# Designing a minibinder against RHTO0S03e07756g1_1

The surface to be covered on the eukaryotic protein RHTO0S03e07756g1_1 is mostly helical, with aromatic and aliphatic side chains bordered by polar and charged ones. The binder has 82 residues and meets this surface mainly through its third and fourth helices. All structures and effects described here come from computation, not from experiment.

Target sequence: MVQDAEKFAEEDELLKKKVESRNALESFAYSLKAQLSDSEGLGGKLDSSDKKTIEAEIKKVQDWIDSEGATATAEDFDEQREQLQAAVAPITAKVYSSGAGGDSSSSSGGYHDEL

Starting binder: SNLSREEKIEILVRKAYELLDKIANAGGPEEVREALRNIGAAGPERPGDILFALIYLKSKVKDKEHAKEIERLMMEVERVLN

The predicted pose of the binder on its target:
């Protein structure tokens, strides 16, 4: 009786954590997608290749949820969220840098003229 | 509480500024001070911009507890966005 109640309470807690982590991942993916589409926000500041990169990562996460979500653990959802954040982070750096970052084309002058 | 979306955004901007100031004063990476300037300059109009700044900064902080604090605030921002 007591051990059965503790076992059910533990299972309920794991289920709650799983639902919470799944919701957090879905929410994050949805928020990113909406903000990419907002031309007045980050979506208007990113070039098309960076937007496509983030869109592909969002789709990868959503496809993963559809295929693995029923059997995934809370930790699996949290890992997916971390991976999506890591994919987006270097792209956001381009927006927030002062214009010196990642500009390798300025270090090479020979390809601009008289090709 | 019956806060408007705009009032919720203002609270999130203040929380973001306070957290980033705390991290900066604790010797956090220079990117944190850059984010402080950007949030202060932009104002509270776009909670999505706050989210993206936090994503960037979480990738730069080395302190595990600071990363957890950033993550918690990101989840608050997402709730307002959705």
């Amino acid at each position: 009786m007591v051990q059965d109640a503790e076992k059910f309470a533990e299972e309920d807690e794991l289920l709650k954590k799983k639902v919470e982590s799944r919701n957090a991942l879905e929410s994050f993916a949805y928020s990113l997608k909406a903000q990419l589409s907002d031309s007045e926000g980050l979506g208007g500041k990113l070039d098309s290749s960076d937007k496509k990169t983030i869109e592909a990562e969002i789709k990868k996460v959503q496809d993963w949820i559809d295929s693995e979500g029923a059997t995934a653990t809370a930790e699996d959802f949290d890992e997916q969220r971390e991976q999506l954040q890591a994919a987006v982070a270097p792209i956001t750096a381009k927006v927030y840098s002062s214009g010196a970052g990642g500009d390798s084309s300025s270090s090479s002058g020979g390809y601009h003229d008289e090709l | 509480s019956n806060l408007s979306r705009e009032e919720k955004i203002e609270i999130l901007v203040r929380k973001a500024y306070e957290l980033l100031d705390k991290i900066a004063n604790a010797g956090g990476p220079e990117e944190v001070r850059e984010a402080l300037r950007n949030i202060g300059a932009a104002g509270p109009e776009r909670p999505g911009d706050i989210l993206f700044a936090l994503i960037y900064l979480k990738s730069k902080v080395k302190d595990k507890e600071h990363a957890k604090e950033i993550e918690r605030l990101m989840m608050e921002v997402e709730r307002v966005l959705n």

Each candidate adds mutations to the current lead, the best binder so far, which is initially this starting design.

1. E to A at position 71 and E to W at position 78 give a candidate that scores far below the start. Both glutamates sit in helix 4 and form salt bridges with target R81. Losing them may leave that positive charge without a partner, but the mutant cannot be placed reliably, so its contacts are unknown.

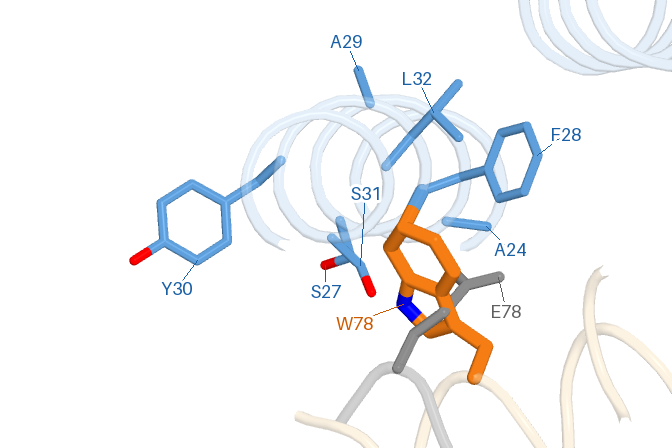
E to W at position 78, with the old side chain in gray, the new one in orange, and target residues including S27, F28 and S31 in blue. Here and below, any dashes link polar atoms that lie close in one sampled model; only those that persist from model to model count as bonds in the text.

2. With I to S at position 55, Y to A at position 56 and E to W at position 78, predicted affinity decreases sharply. In helix 3, the isoleucine rests against target F28, V88 and A89, and the tyrosine against target A93 and Y96. No dependable binding arrangement emerges. Lost hydrophobic bulk could be responsible, as could the tryptophan shared with the previous candidate.

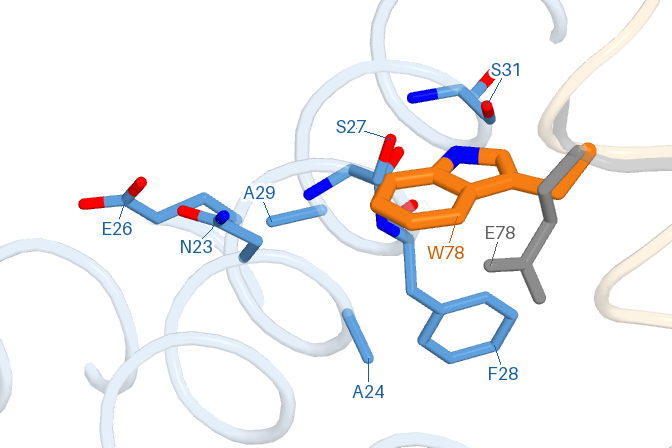
E to W at position 78, overlaid on the earlier pose near target A24, S27 and F28.

3. The combination of A to K at position 41 and F to L at position 52 outperforms the start in silico and becomes the current lead. Position 41, in helix 2, has no stable contact before or after. In helix 3, the phenylalanine touches target L32, Q35, L42, V88 and T92, while leucine keeps only L42. Binder E78 gains a hydrogen bond to target S27 and binder D49 loses one to target Y96, so the contacts do not readily explain the gain.

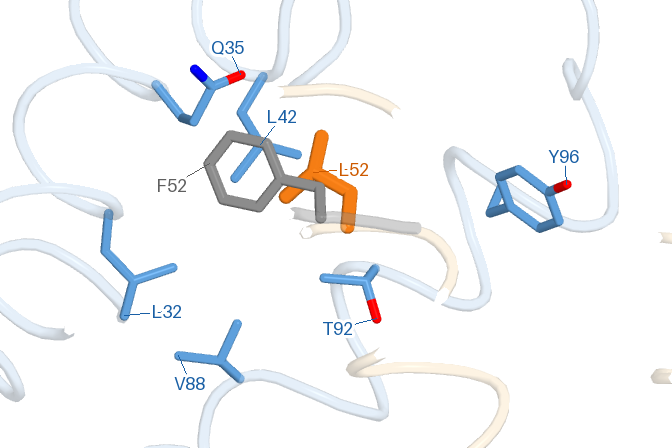
F to L at position 52 among target L32, Q35, L42, V88 and T92.

4. S to E at position 59 scores below the current lead. The helix 3 serine only grazes target A89. Glutamate reaches target A86 and A89 but brings its negative charge near target E82, and repulsion plausibly outweighs the added packing.

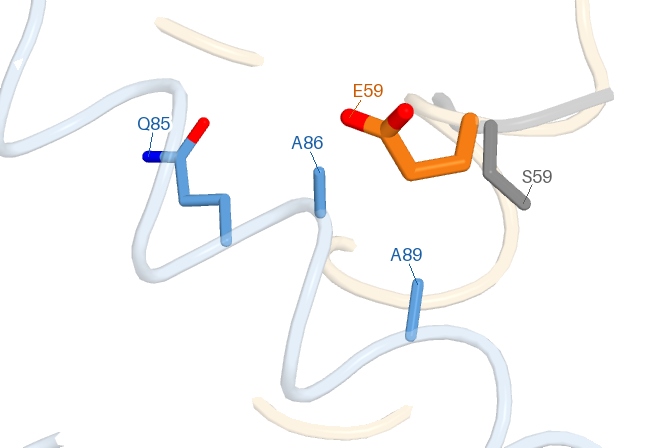
S to E at position 59 beside target Q85, A86 and A89.

5. With N to H at position 38, R to L at position 46 and N to Q at position 82, predicted affinity increases, and all three are kept. In helix 2, histidine lies against target Y96 and S97, where the lead's asparagine has no lasting contact. The loop leucine gives up arginine's salt bridges to target D38 and E40, while the terminal glutamine preserves hydrogen bonds to target S27 and S31. The binder shifts, bringing its A42 and D49 to target Y96. Better coverage of that ring may help, though no mutation can be credited alone.

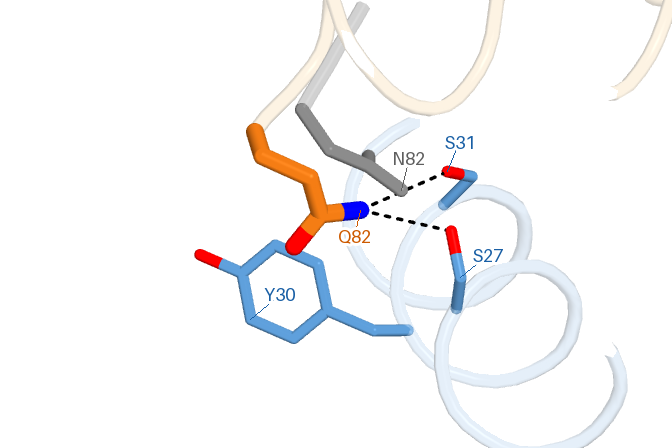
N to Q at position 82 with target S27, Y30 and S31.

6. Pairing E to L at position 45 with K to L at position 58 underperforms badly in silico. Loop position 45 has little contact either way. The helix 3 lysine, however, forms a salt bridge with target E82 and a hydrogen bond with target Q85. Leucine can make neither and ends up against target Y96 in a different pose, suggesting that the lysine helps orient the binder.

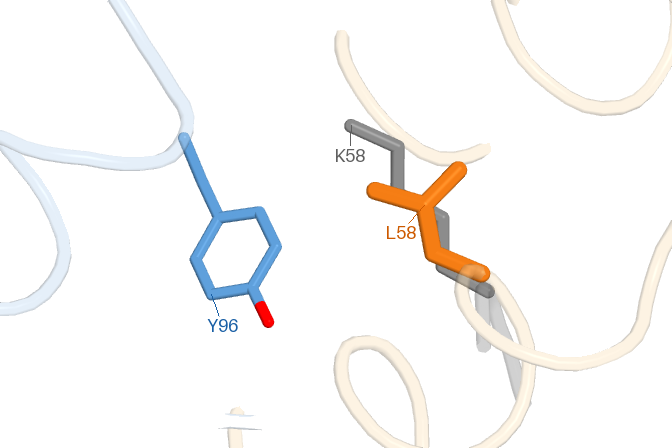
K to L at position 58 near target Y96, with the old binder overlaid on the new pose.

7. L to F at position 52 scores above the current lead and replaces it. Leucine touches target L42 and T92, and the restored ring adds Q35, G43 and L46. Binder I39 and P44 also settle against target Y96. The opposite mutation is part of the gain in candidate 3, so either the ring fits better since the shift in candidate 5, or that earlier gain owes more to binder K41.

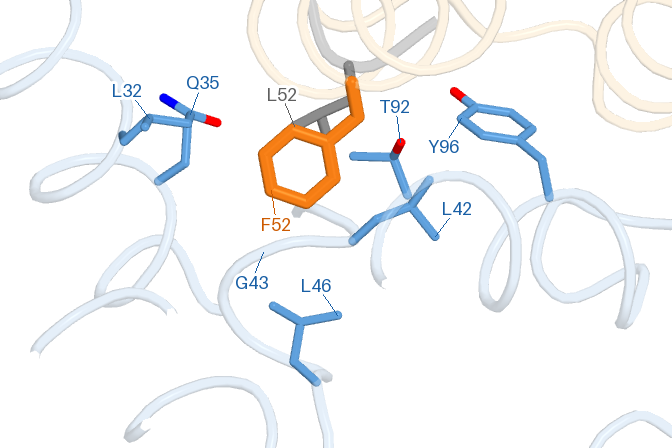
L to F at position 52 among target Q35, L42, G43, L46 and T92.

8. H to I at position 38, D to M at position 49 and F to L at position 52 together bring a large decrease in predicted affinity. Isoleucine keeps target Y96 but loses S97, methionine drops the aspartate's hydrogen bonds to target L42 and Y96, and leucine reaches only L42. Binder I39, A42 and P44 also leave target Y96, so the cost is probably spread across this region.

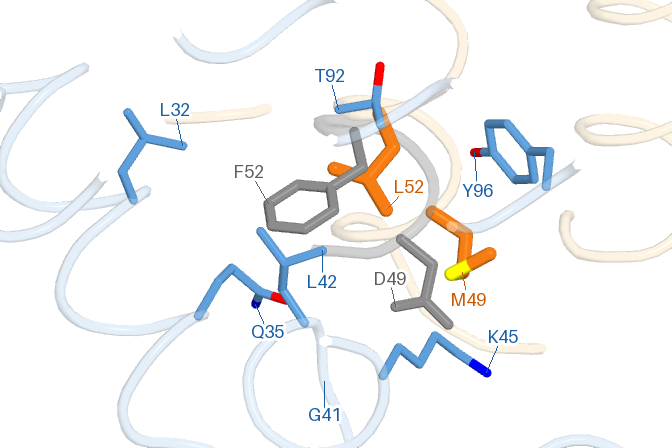
F to L at position 52 and D to M at position 49 near target L42, K45 and Y96.

9. A candidate carrying E to Q at position 71, M to Q at position 74 and Q to F at position 82 scores far below the current lead. Position 71 loses its salt bridge to target R81, and position 74 trades packing against target F28 and Q85 for a hydrogen bond to Q85. Phenylalanine still meets target Y30 but cannot hydrogen bond to S27. Any of these losses could matter.

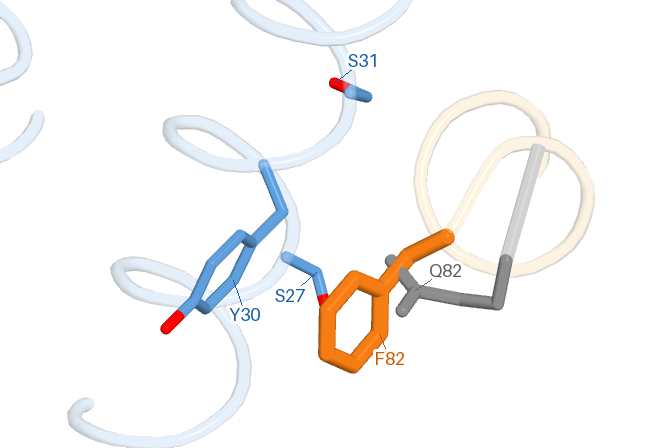
Q to F at position 82 beside target S27, Y30 and S31.

10. After I to E at position 50, predicted affinity decreases steeply. The helix 3 isoleucine only brushes target Y96, whereas glutamate hydrogen bonds to target Q35. The binder shifts, pulling its P44 off target Y96 and its L51 off target F28. The new polar contacts seem a poor exchange for that packing.

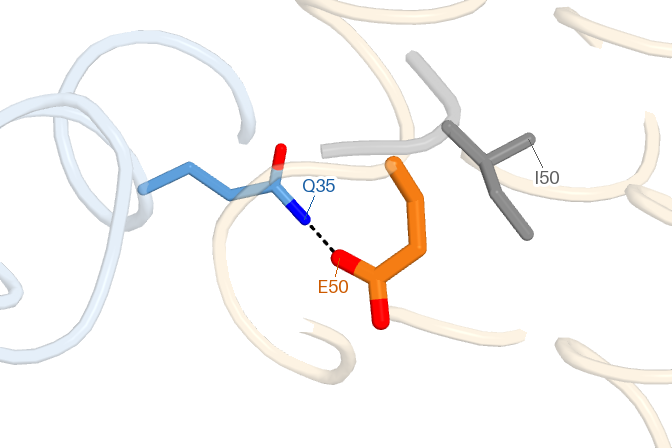
I to E at position 50 next to target Q35.

11. P to L at position 44, E to F at position 78 and Q to V at position 82 underperform by a wide margin in silico. The loop at position 44 lets go of target Y96. The other two positions still touch the target, but their hydrogen bonds to its S27 disappear, along with the glutamate's salt bridge to its R81. Nonpolar contact appears to be no substitute at this polar edge.

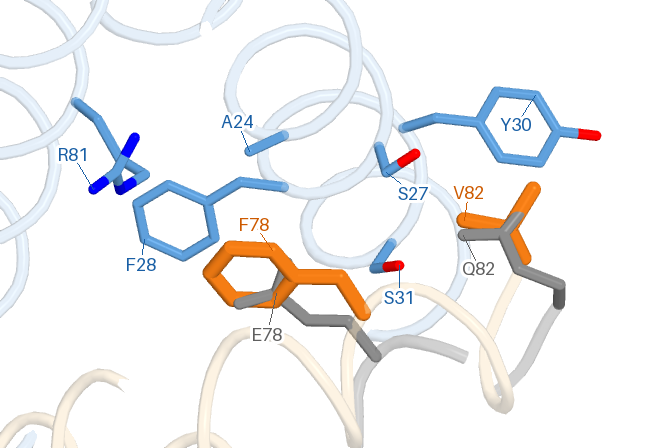
E to F at position 78 and Q to V at position 82 near target S27, F28, Y30 and R81.

12. Mutating G to Y at position 48 and F to H at position 52 gives a binder that scores far below the current lead. The helix 3 glycine skims target Q35, and the phenylalanine fills the pocket by target L42 and L46. The mutant's placement is uncertain, but tyrosine may crowd the site and histidine may be too polar for it.

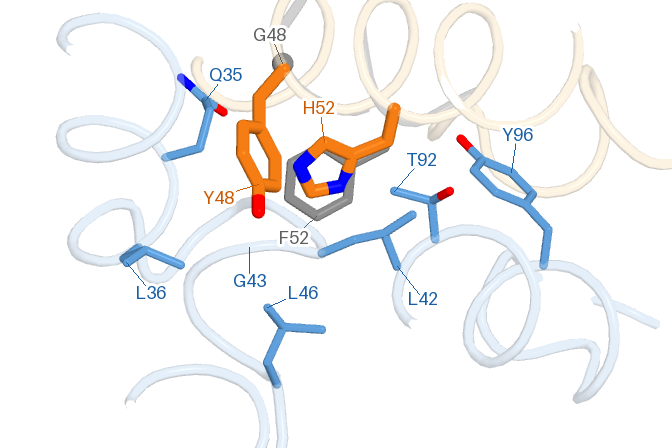
F to H at position 52 and G to Y at position 48, overlaid on the earlier pose near target Q35, L42 and L46.

13. M to H at position 74 greatly decreases predicted affinity. The helix 4 methionine lies against target F28 and Q85, and with histidine no trustworthy complex is found. Since nothing else is mutated, this spot likely prefers a flexible, nonpolar side chain.

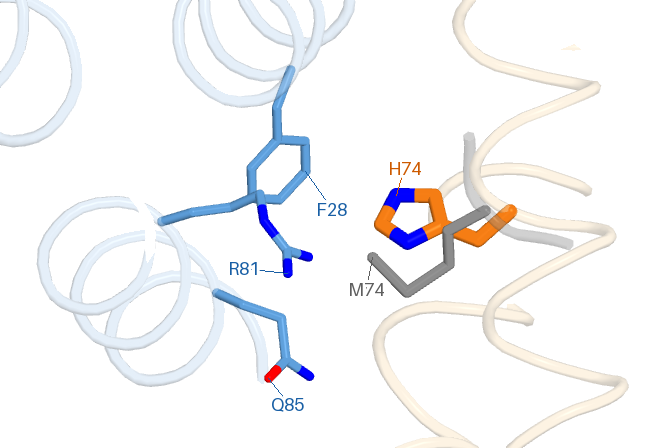
M to H at position 74 with target F28, R81 and Q85.

14. The candidate with M to F at position 75 strongly underperforms in silico. The helix 4 methionine touches target R81, and the ring adds target A24. The binder shifts, however, so its P44 loses target Y96 and its F52 loses target G43 and L46. Extra bulk here may disturb the fit elsewhere.

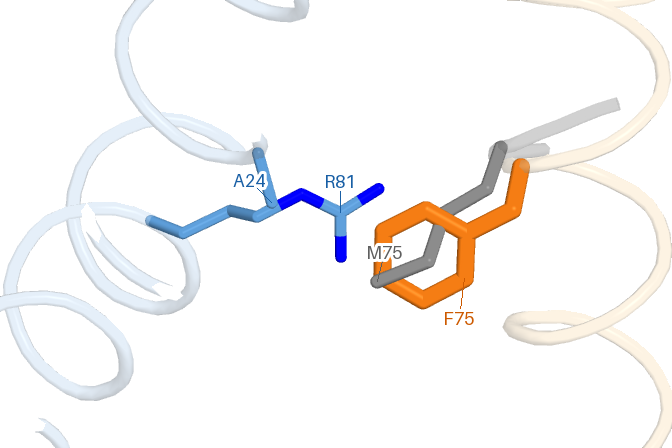
M to F at position 75 beside target A24 and R81.

15. F to W at position 52 plus K to S at position 58 scores far below the current lead. Tryptophan reaches further, to target L32, L36, I54 and V88, but leaves G43 and L46. Serine loses the lysine's bonds to target E82 and Q85, and binder I39 and A42 slip off target Y96. Either mutation could be at fault.

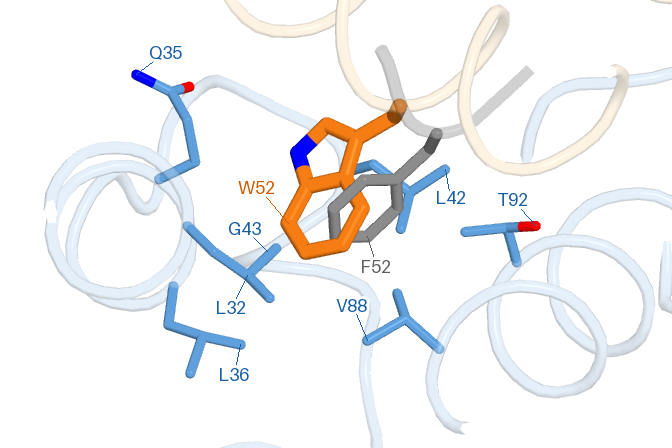
F to W at position 52 among target L32, L36, L42 and V88.

16. With K to Q at position 41, F to Q at position 52 and S to I at position 59, predicted affinity decreases markedly. The lysine and serine hardly meet the target, so putting a polar amide in place of the well-packed ring is the likeliest cause. The modelled complex is too uncertain to confirm this.

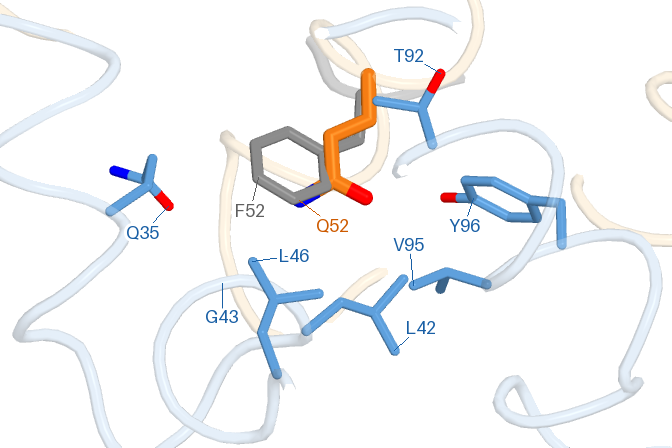
F to Q at position 52, overlaid on the earlier pose near target Q35, L42, L46 and T92.

The best design is candidate 7, which scores far above the start and has a confidently predicted interface. It carries N to H at position 38, A to K at position 41, R to L at position 46 and N to Q at position 82, with its original F52 restored.

Final binder: SNLSREEKIEILVRKAYELLDKIANAGGPEEVREALRHIGKAGPELPGDILFALIYLKSKVKDKEHAKEIERLMMEVERVLQ

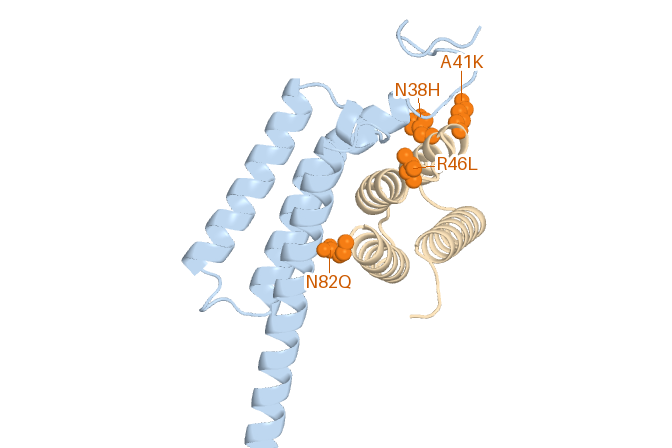
The final complex, with the target in pale blue, the binder in pale orange and side chains that differ from the start as orange spheres.

The predictions favor a binder with a hydrophobic centre: phenylalanine at position 52 against target L42, L46 and T92, and nonpolar side chains at positions 51, 55 and 74 over target F28. They also favor surrounding target Y96, here with binder H38, I39, A42, P44, A53 and Y56, while binder D49 hydrogen bonds nearby. At the edges, the better-scoring designs match charge and polarity, with lysine at position 58 for target E82, glutamates at 71 and 78 for target R81, and an amide at 82 for target S27. Much of this rests on combined mutations. Single mutations argue more directly against glutamate at 50 or 59, histidine at 74 and phenylalanine at 75. Above all, the predictions suggest avoiding new local contacts that cost the binder its packing on target F28 or Y96.